User: The target is a DUF1090 domain-containing protein from Pseudomonas, possibly one domain of it. Target sequence: MRVFAACLPSVLLIQPMTASAAEARSTVPDDVSSYVIKRNNCDSLRGDIPEQDPADPDNIHRLASEANKYCKGTDQQLKQLKEKYAENESVLKRLSGYEEHIEADMSQ
The binder is a 92-residue minibinder. Starting design: SEEIELIIEIIEILHPLIYGKNKKLTKEEKETRKDFKKVLRAPEEGEFTLENIEKMRKILEKIKEKYGKKAKDEIEEAEELINELEEVFKNQ

A model of the two together, with the target as the first chain:
Amino acid sequence: MRVFAACLPSVLLIQPMTASAAEARSTVPDDVSSYVIKRNNCDSLRGDIPEQDPADPDNIHRLASEANKYCKGTDQQLKQLKEKYAENESVLKRLSGYEEHIEADMSQ
Amino acid sequence: SEEIELIIEIIEILHPLIYGKNKKLTKEEKETRKDFKKVLRAPEEGEFTLENIEKMRKILEKIKEKYGKKAKDEIEEAEELINELEEVFKNQ
Repeated sequence: MRVFAACLPSVLLIQPMTASAAEARSTVPDDVSSYVIKRNNCDSLRGDIPEQDPADPDNIHRLASEANKYCKGTDQQLKQLKEKYAENESVLKRLSGYEEHIEADMSQ
Repeated sequence: SEEIELIIEIIEILHPLIYGKNKKLTKEEKETRKDFKKVLRAPEEGEFTLENIEKMRKILEKIKEKYGKKAKDEIEEAEELINELEEVFKNQ
């Protein structure tokens, strides 16, 4: 009977700060959080454009220009993040909510 | 950072409730989207403050008025996260 019964299984004592009310310290890598913030601004502005007065084309063009500032590069960014974090199910689940290839519908 | 992660999580809950499939927006709903855009821009610009937290609470109140019990779990989770975010800001 060797020391095979080492007490390693007892390390399930890592009760992560689950006593914290919110899923505190929900860990999101910085490059993912940077993308999420930028893409959420992109999506918000894209959603506003159809609601504008069609008789005010200057305002529509201004919003489209502003949306492009946030949307530009986000298709490539999403692709690169999915590749970088291909082994991270939590990150992939978060990224799966974003529509791919949204820049094709916008002015270049 | 802990505050950025909380902000993202709160936004993730609020965003679909604000941008539902409504084709006709009331004036109040348009104003709520305007406030939400300010919340979205603040972390991008590095200027998230307690004023933005108050905007989150105002937005959540409008969501409570619109959805009530239909989004009870989302509303409770968002409020809990907003409370935690405020404590993080006050302890800095």
How does it sit on the target?

Expert: Everything here, poses and outcomes alike, comes from a structure prediction model; nobody has measured binding. In the modelled pose, the binder's first two helices do most of the work. On helix 1, Glu5 touches target Thr27 and Val28 and hydrogen-bonds to the Val28 backbone. Ile8 packs against target Ser33, Val36 and Ile37, Ile11 against Asn40, Glu12 pairs with Arg94, and Tyr19 meets Ser44. Leu25, in the loop that follows, rests on Glu51. On helix 2, Arg33 pairs with target Glu51, Lys37 with Asp48 and Arg41 with Glu66, while Leu40 covers Asn40 and Asn41, Pro43 meets Ile37 and Glu44 meets Tyr70.

User: Trial 1 joins two mutations, L40S on helix 2 and E80F on helix 4. Is it correct to say that this variant is predicted to outperform the running best, here the starting design?

Expert: Leu40 lies against target Asn40 and Asn41, and its backbone hydrogen-bonds to Asn41. Glu80 has no steady target contact. Incorrect; the variant is predicted to do far worse, and the starting design stays. The model finds no reliable pose for it. Serine offers much less greasy surface than leucine, which may matter, but the pair can't be separated.

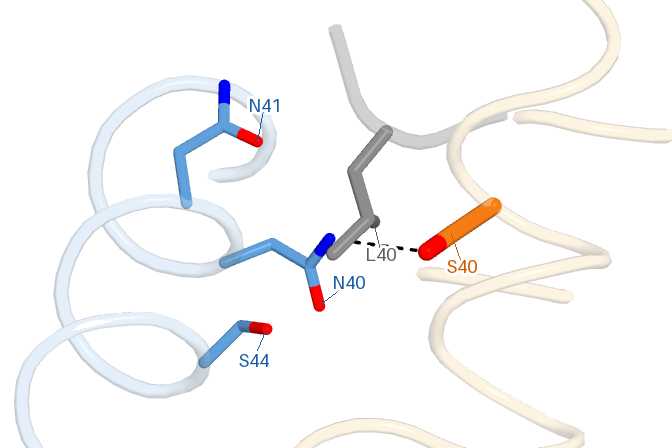
L40S, with the old side chain in gray, the new one in orange and target residues Asn40, Asn41 and Ser44 in blue. Only one of the repeated predictions is pictured each time, with dashes for its possible hydrogen bonds; the discussion ignores those that don't recur across predictions.

User: Trial 2 is R33Q, on helix 2. Which label does the prediction give it: beneficial, detrimental or neutral?

Expert: Arg33 forms a salt bridge with target Glu51. Detrimental, by a large predicted margin, so the starting design is kept. No dependable pose emerges. Glutamine is polar but uncharged, so the likely cost is the lost attraction to the target's acidic side chain.

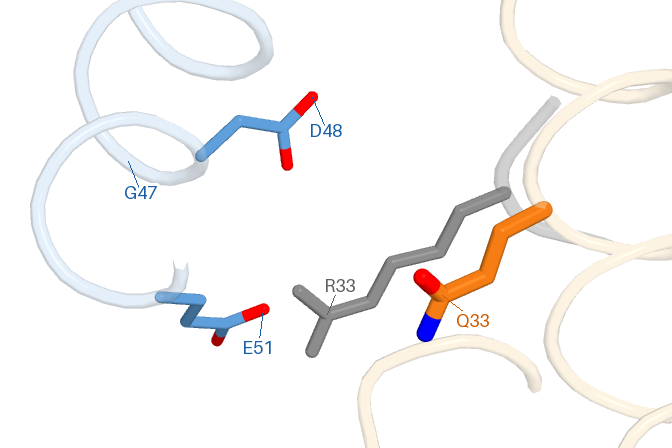
R33Q beside target residues Gly47, Asp48 and Glu51.

User: Trial 3 returns to position 40 with L40T alone. Does predicted binding rise?

Expert: The leucine being replaced is the one covering target Asn40 and Asn41. No, it is predicted to fall, plainly though less steeply than in the two trials before, and the mutation is dropped. The new pose is too uncertain to read. Threonine is smaller and partly polar, so it probably covers the two asparagines less well.

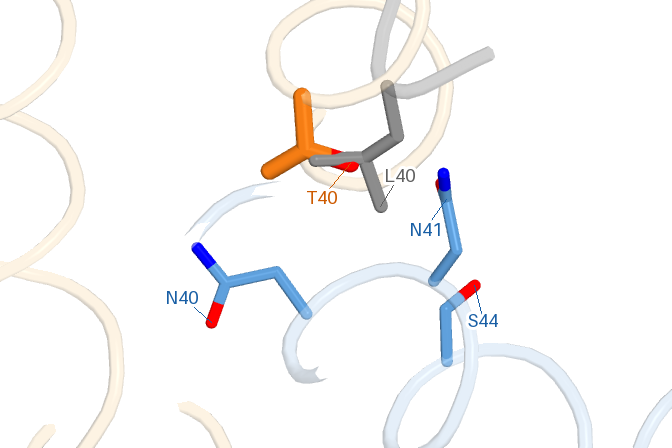
L40T beside target residues Asn40, Asn41 and Ser44.

User: Trial 4 is T26N, in the loop between helices 1 and 2. Is the variant predicted better, worse or a tie?

Expert: Thr26 has no steady contact with the target. A tie, on the prediction, and the running best is unchanged. Asn26 makes no steady contact either, which fits one small polar residue replacing another away from the interface.

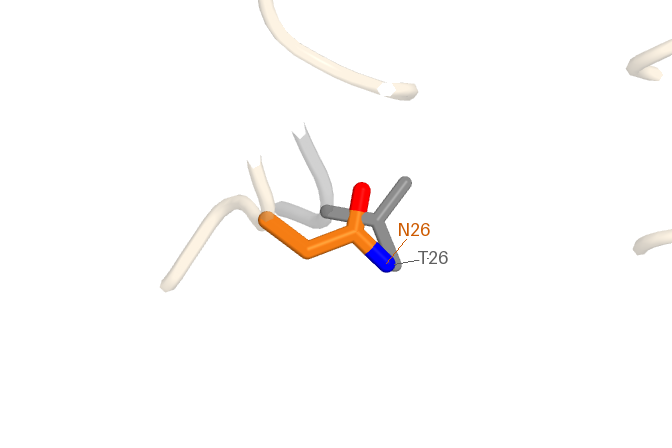
T26N, with no target residue close enough to be drawn.

User: Trial 5 pairs Y19D on helix 1 with P43L on helix 2. Is it correct that this variant is predicted to outperform the running best?

Expert: Tyr19 packs on target Ser44 and hydrogen-bonds to it; Pro43 packs on target Ile37. Incorrect; it is predicted to do far worse, and neither mutation is kept. The model can't place this variant with any certainty. Aspartate lacks tyrosine's large aromatic ring, a plausible part of the loss, but P43L may share the blame.

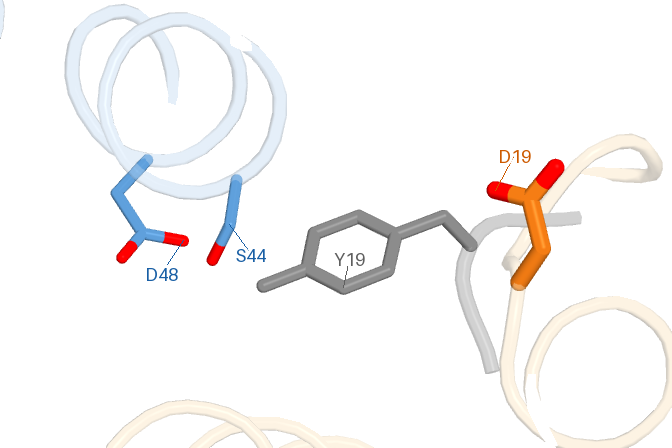
Y19D beside target residues Ser44 and Asp48.

User: Trial 6 combines I8R on helix 1 with R41Y on helix 2. Beneficial, detrimental or neutral?

Expert: Ile8 packs on target Ser33, Val36 and Ile37, and Arg41 forms a salt bridge with target Glu66. Detrimental, with a large predicted drop, so the starting design still leads. The pose is unreliable. Arginine puts a charge where isoleucine met greasy residues, which may hurt, though R41Y also removes a charge and the two effects are tangled.

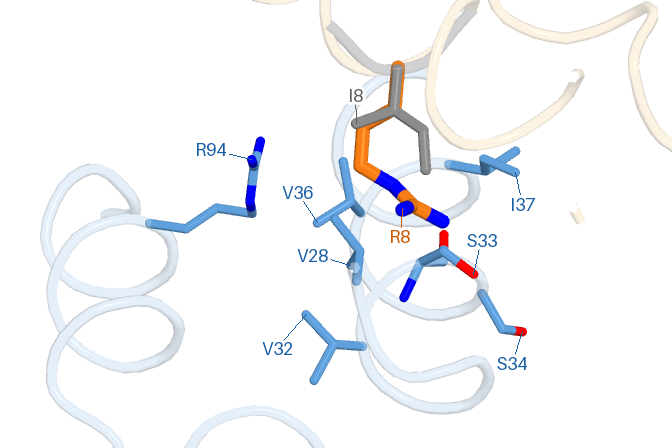
I8R, laid onto the earlier design's pose, near target residues including Val28, Ser33, Val36, Ile37 and Arg94.

User: Trial 7 is R41K alone. Does predicted binding rise?

Expert: Arg41 holds the same salt bridge with target Glu66. Yes, it is predicted to rise, plainly, and R41K is carried forward. Lys41 keeps that salt bridge, as its positive charge allows, while Ile8 loses its contact with target Ile37. These contacts don't explain the gain.

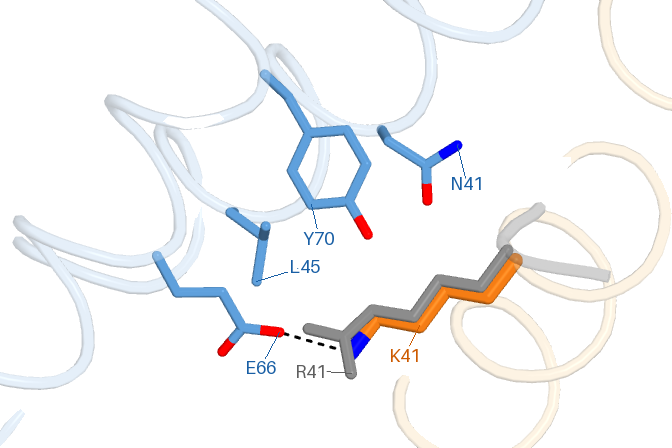
R41K beside target residues Asn41, Leu45, Glu66 and Tyr70.

User: Trial 8 adds K23R, in the loop after helix 1, and P43I, on helix 2. Better, worse or a tie?

Expert: Lys23 has no steady target contact, while Pro43 packs on target Ile37. Better, by a large predicted margin, and both mutations join the running best. Arg23 still touches nothing steadily, and Ile43 still packs on Ile37. Elsewhere, binder Glu12 gains contact with target Val36 and a hydrogen bond to Tyr98, and His15 gains one to Asn40. Tyr19 loses its hydrogen bond to Ser44, and Lys41 its salt bridge with Glu66. A greasy isoleucine suits Ile37, but the gain can't be assigned to either mutation.

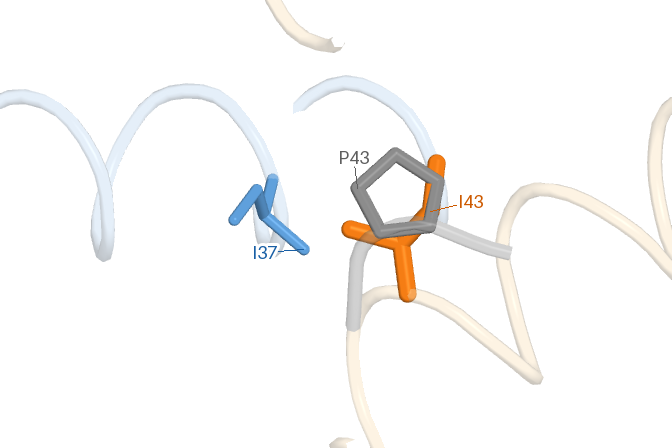
P43I beside target residue Ile37.

User: Trial 9 is E5W, near the start of helix 1. Is it correct that this variant is predicted to outperform the running best?

Expert: Glu5 packs on target Thr27 and Val28, and its side chain hydrogen-bonds to the Val28 backbone. Incorrect; it is predicted to do worse, and Glu5 stays. Trp5 packs on target Arg25 and Val28, and binder Glu9 picks up a salt bridge with Arg94. The loss of Glu5's hydrogen bond may outweigh those gains.

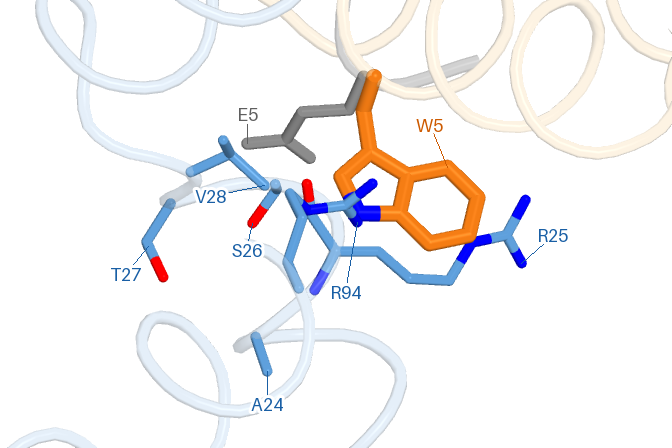
E5W near target residues including Arg25, Thr27, Val28 and Arg94.

User: Trial 10 is E12L, on helix 1. Beneficial, detrimental or neutral?

Expert: Glu12 now packs on target Val36 and Arg94, pairs with Arg94 and hydrogen-bonds to Tyr98. Detrimental, with a large predicted fall, so it is not kept. Leu12 still packs on all three residues, and Glu9 forms a salt bridge with Arg94. But Tyr19 loses its hydrogen bond to the Ser44 backbone and its contact with Gly47. Leucine has no charge to offer Arg94, probably a real cost here.

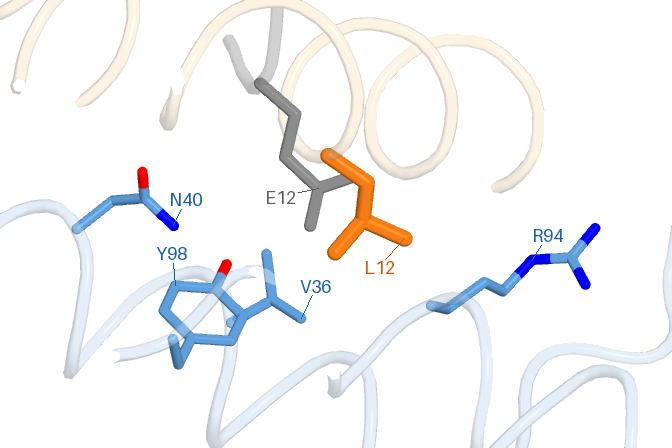
E12L beside target residues Val36, Asn40, Arg94 and Tyr98.

User: Trial 11 is I8L, a swap between two greasy residues on helix 1. Does predicted binding rise?

Expert: Ile8 packs on target Ser33 and Val36 in the running best. No, it is predicted to fall a long way, and Ile8 remains. Leu8 keeps both contacts and adds Val28, and binder Glu44 gains a hydrogen bond to Tyr70, while Glu5 loses its hydrogen bond to the Val28 backbone. The contacts don't account for so large a drop.

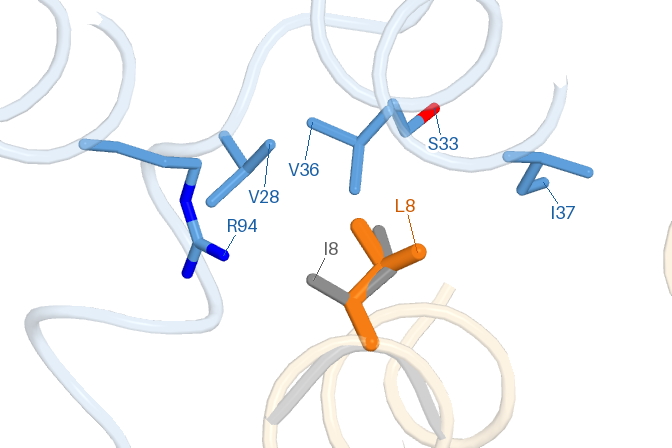
I8L, with the old binder laid onto the new pose, near target residues Val28, Ser33, Val36, Ile37 and Arg94.

User: Trial 12 is R33N. Is it predicted better, worse or a tie?

Expert: Arg33 now hydrogen-bonds to the backbone of target Gly47 and forms a salt bridge with Asp48. Worse, by a large predicted margin, so Arg33 stays. The binder shifts: Asn33 reaches Ser44 instead, His15 and Tyr19 find new contacts, and Glu5 loses its hold on Val28. As with glutamine, the missing positive charge is the likeliest reason.

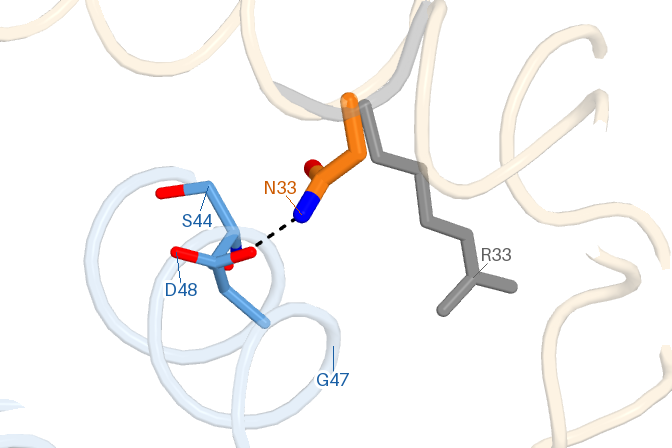
R33N, with the old binder laid onto the new pose, beside target residues Ser44, Gly47 and Asp48.

User: Trial 13 is L40Y. Is it correct that this variant is predicted to outperform the running best?

Expert: Leu40 still packs on target Asn40 and Asn41, with its backbone hydrogen bond to Asn41 intact. Incorrect; it is predicted to do far worse, and the leucine is retained. The pose can't be trusted. Tyrosine is much bulkier, and may not fit the space that leucine fills.

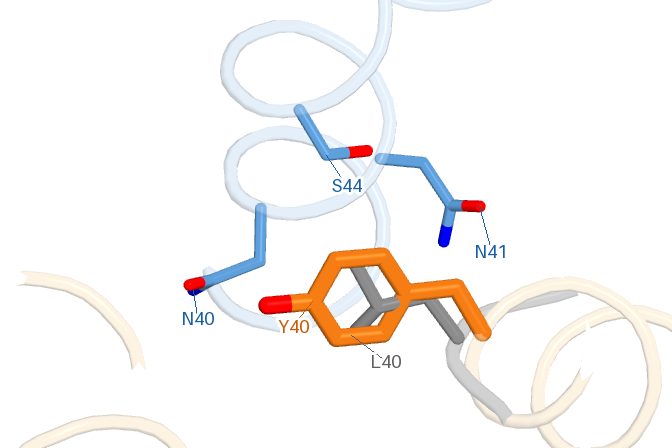
L40Y, laid onto the earlier design's pose, beside target residues Asn40, Asn41 and Ser44.

User: Trial 14 joins E5R on helix 1 with L40P on helix 2. Beneficial, detrimental or neutral?

Expert: Glu5 hydrogen-bonds to the Val28 backbone and packs on target Thr27 and Val28; Leu40 covers Asn40 and Asn41. Detrimental, with a large predicted loss, and neither is kept. No firm pose results. E5R reverses a charge and proline often disrupts helices, so either could contribute.

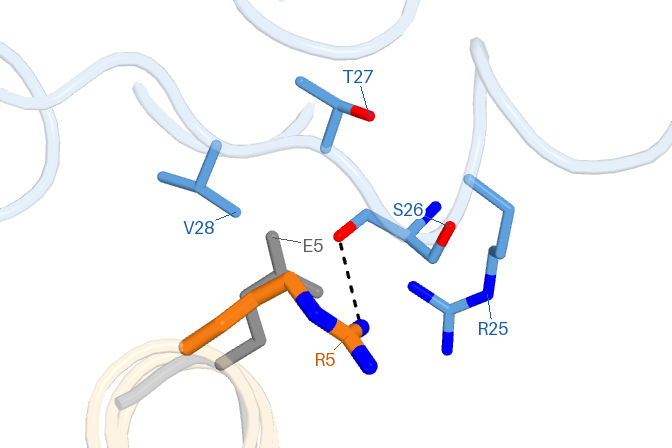
E5R beside target residues Arg25, Ser26, Thr27 and Val28.

User: Trial 15 is L40E. Does predicted binding rise?

Expert: The same leucine contacts with target Asn40 and Asn41 are at stake. No, it is predicted to fall far, and Leu40 stays. Again the placement is unclear. Glutamate swaps a greasy side chain for a charged one, which probably suits this packed spot poorly.

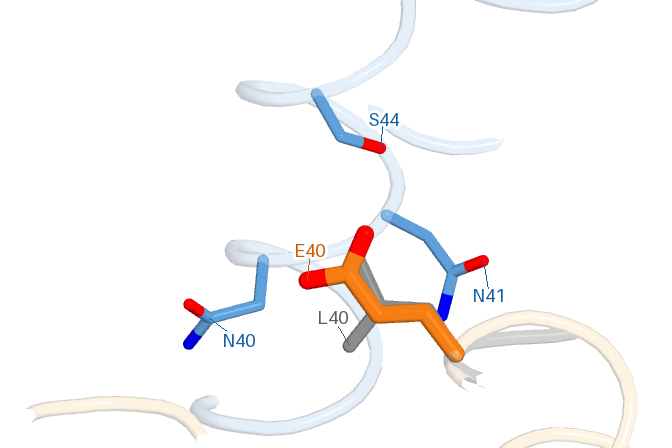
L40E, laid onto the earlier design's pose, beside target residues Asn40, Asn41 and Ser44.

User: Trial 16 is E44F, on helix 2. Better, worse or a tie?

Expert: Glu44 packs on target Ile37 and Tyr70. Better, plainly, on the prediction, and E44F joins the running best. Phe44 keeps both contacts and adds Lys38. A large aromatic side chain probably suits Ile37 and Tyr70 better than a charged one.

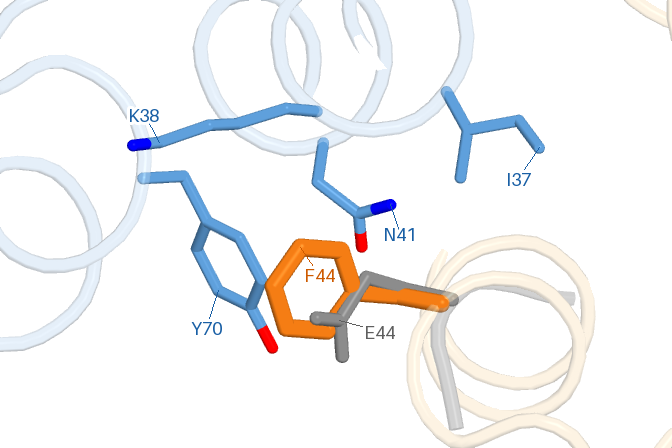
E44F beside target residues Ile37, Lys38, Asn41 and Tyr70.

User: Which design is best overall, and what has changed?

Expert: The best is the design from trial 16, which carries K23R, R41K, P43I and E44F and is predicted to be far better than the start. Final design: SEEIELIIEIIEILHPLIYGKNRKLTKEEKETRKDFKKVLKAIFEGEFTLENIEKMRKILEKIKEKYGKKAKDEIEEAEELINELEEVFKNQ

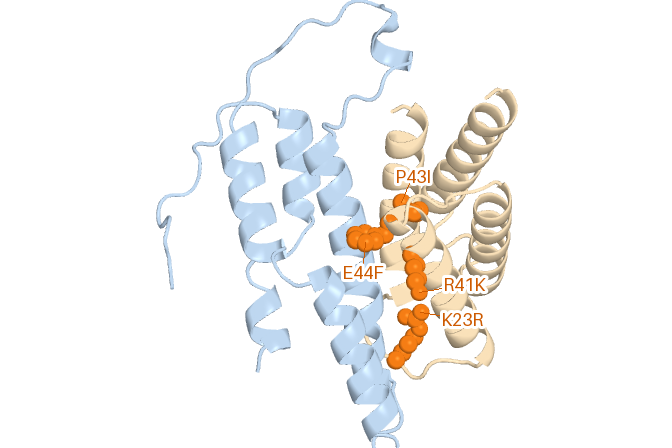
The whole final complex, with the target in pale blue, the binder in pale orange and the side chains that differ from the start as orange spheres.

User: So what does this target want from a binder?

Expert: The predictions favor two helices that mix greasy packing with well-placed charge. On helix 1, keep Ile8 against target Val28, Val36 and Ile37, since even leucine is predicted to cost a lot. Keep Glu12 for Arg94 and Tyr98, and an acidic Glu5 near Val28, where tryptophan does worse. Tyr19 looks useful beside Ser44 and Gly47, though its only replacement came alongside another mutation.

On helix 2, position 33 wants a positive charge facing Asp48; neutral glutamine and asparagine both fail in the predictions. Position 40 wants leucine over Asn40 and Asn41: threonine, tyrosine and glutamate each do worse alone, so avoid side chains that are smaller and more polar, bulkier, or charged. Position 44 favors an aromatic residue against Ile37 and Tyr70. Lysine is preferred to arginine at 41, for reasons the contacts don't show. Isoleucine at 43 is promising against Ile37, but it was only tried together with K23R. The loop at position 26 seems free to vary, at least between threonine and asparagine.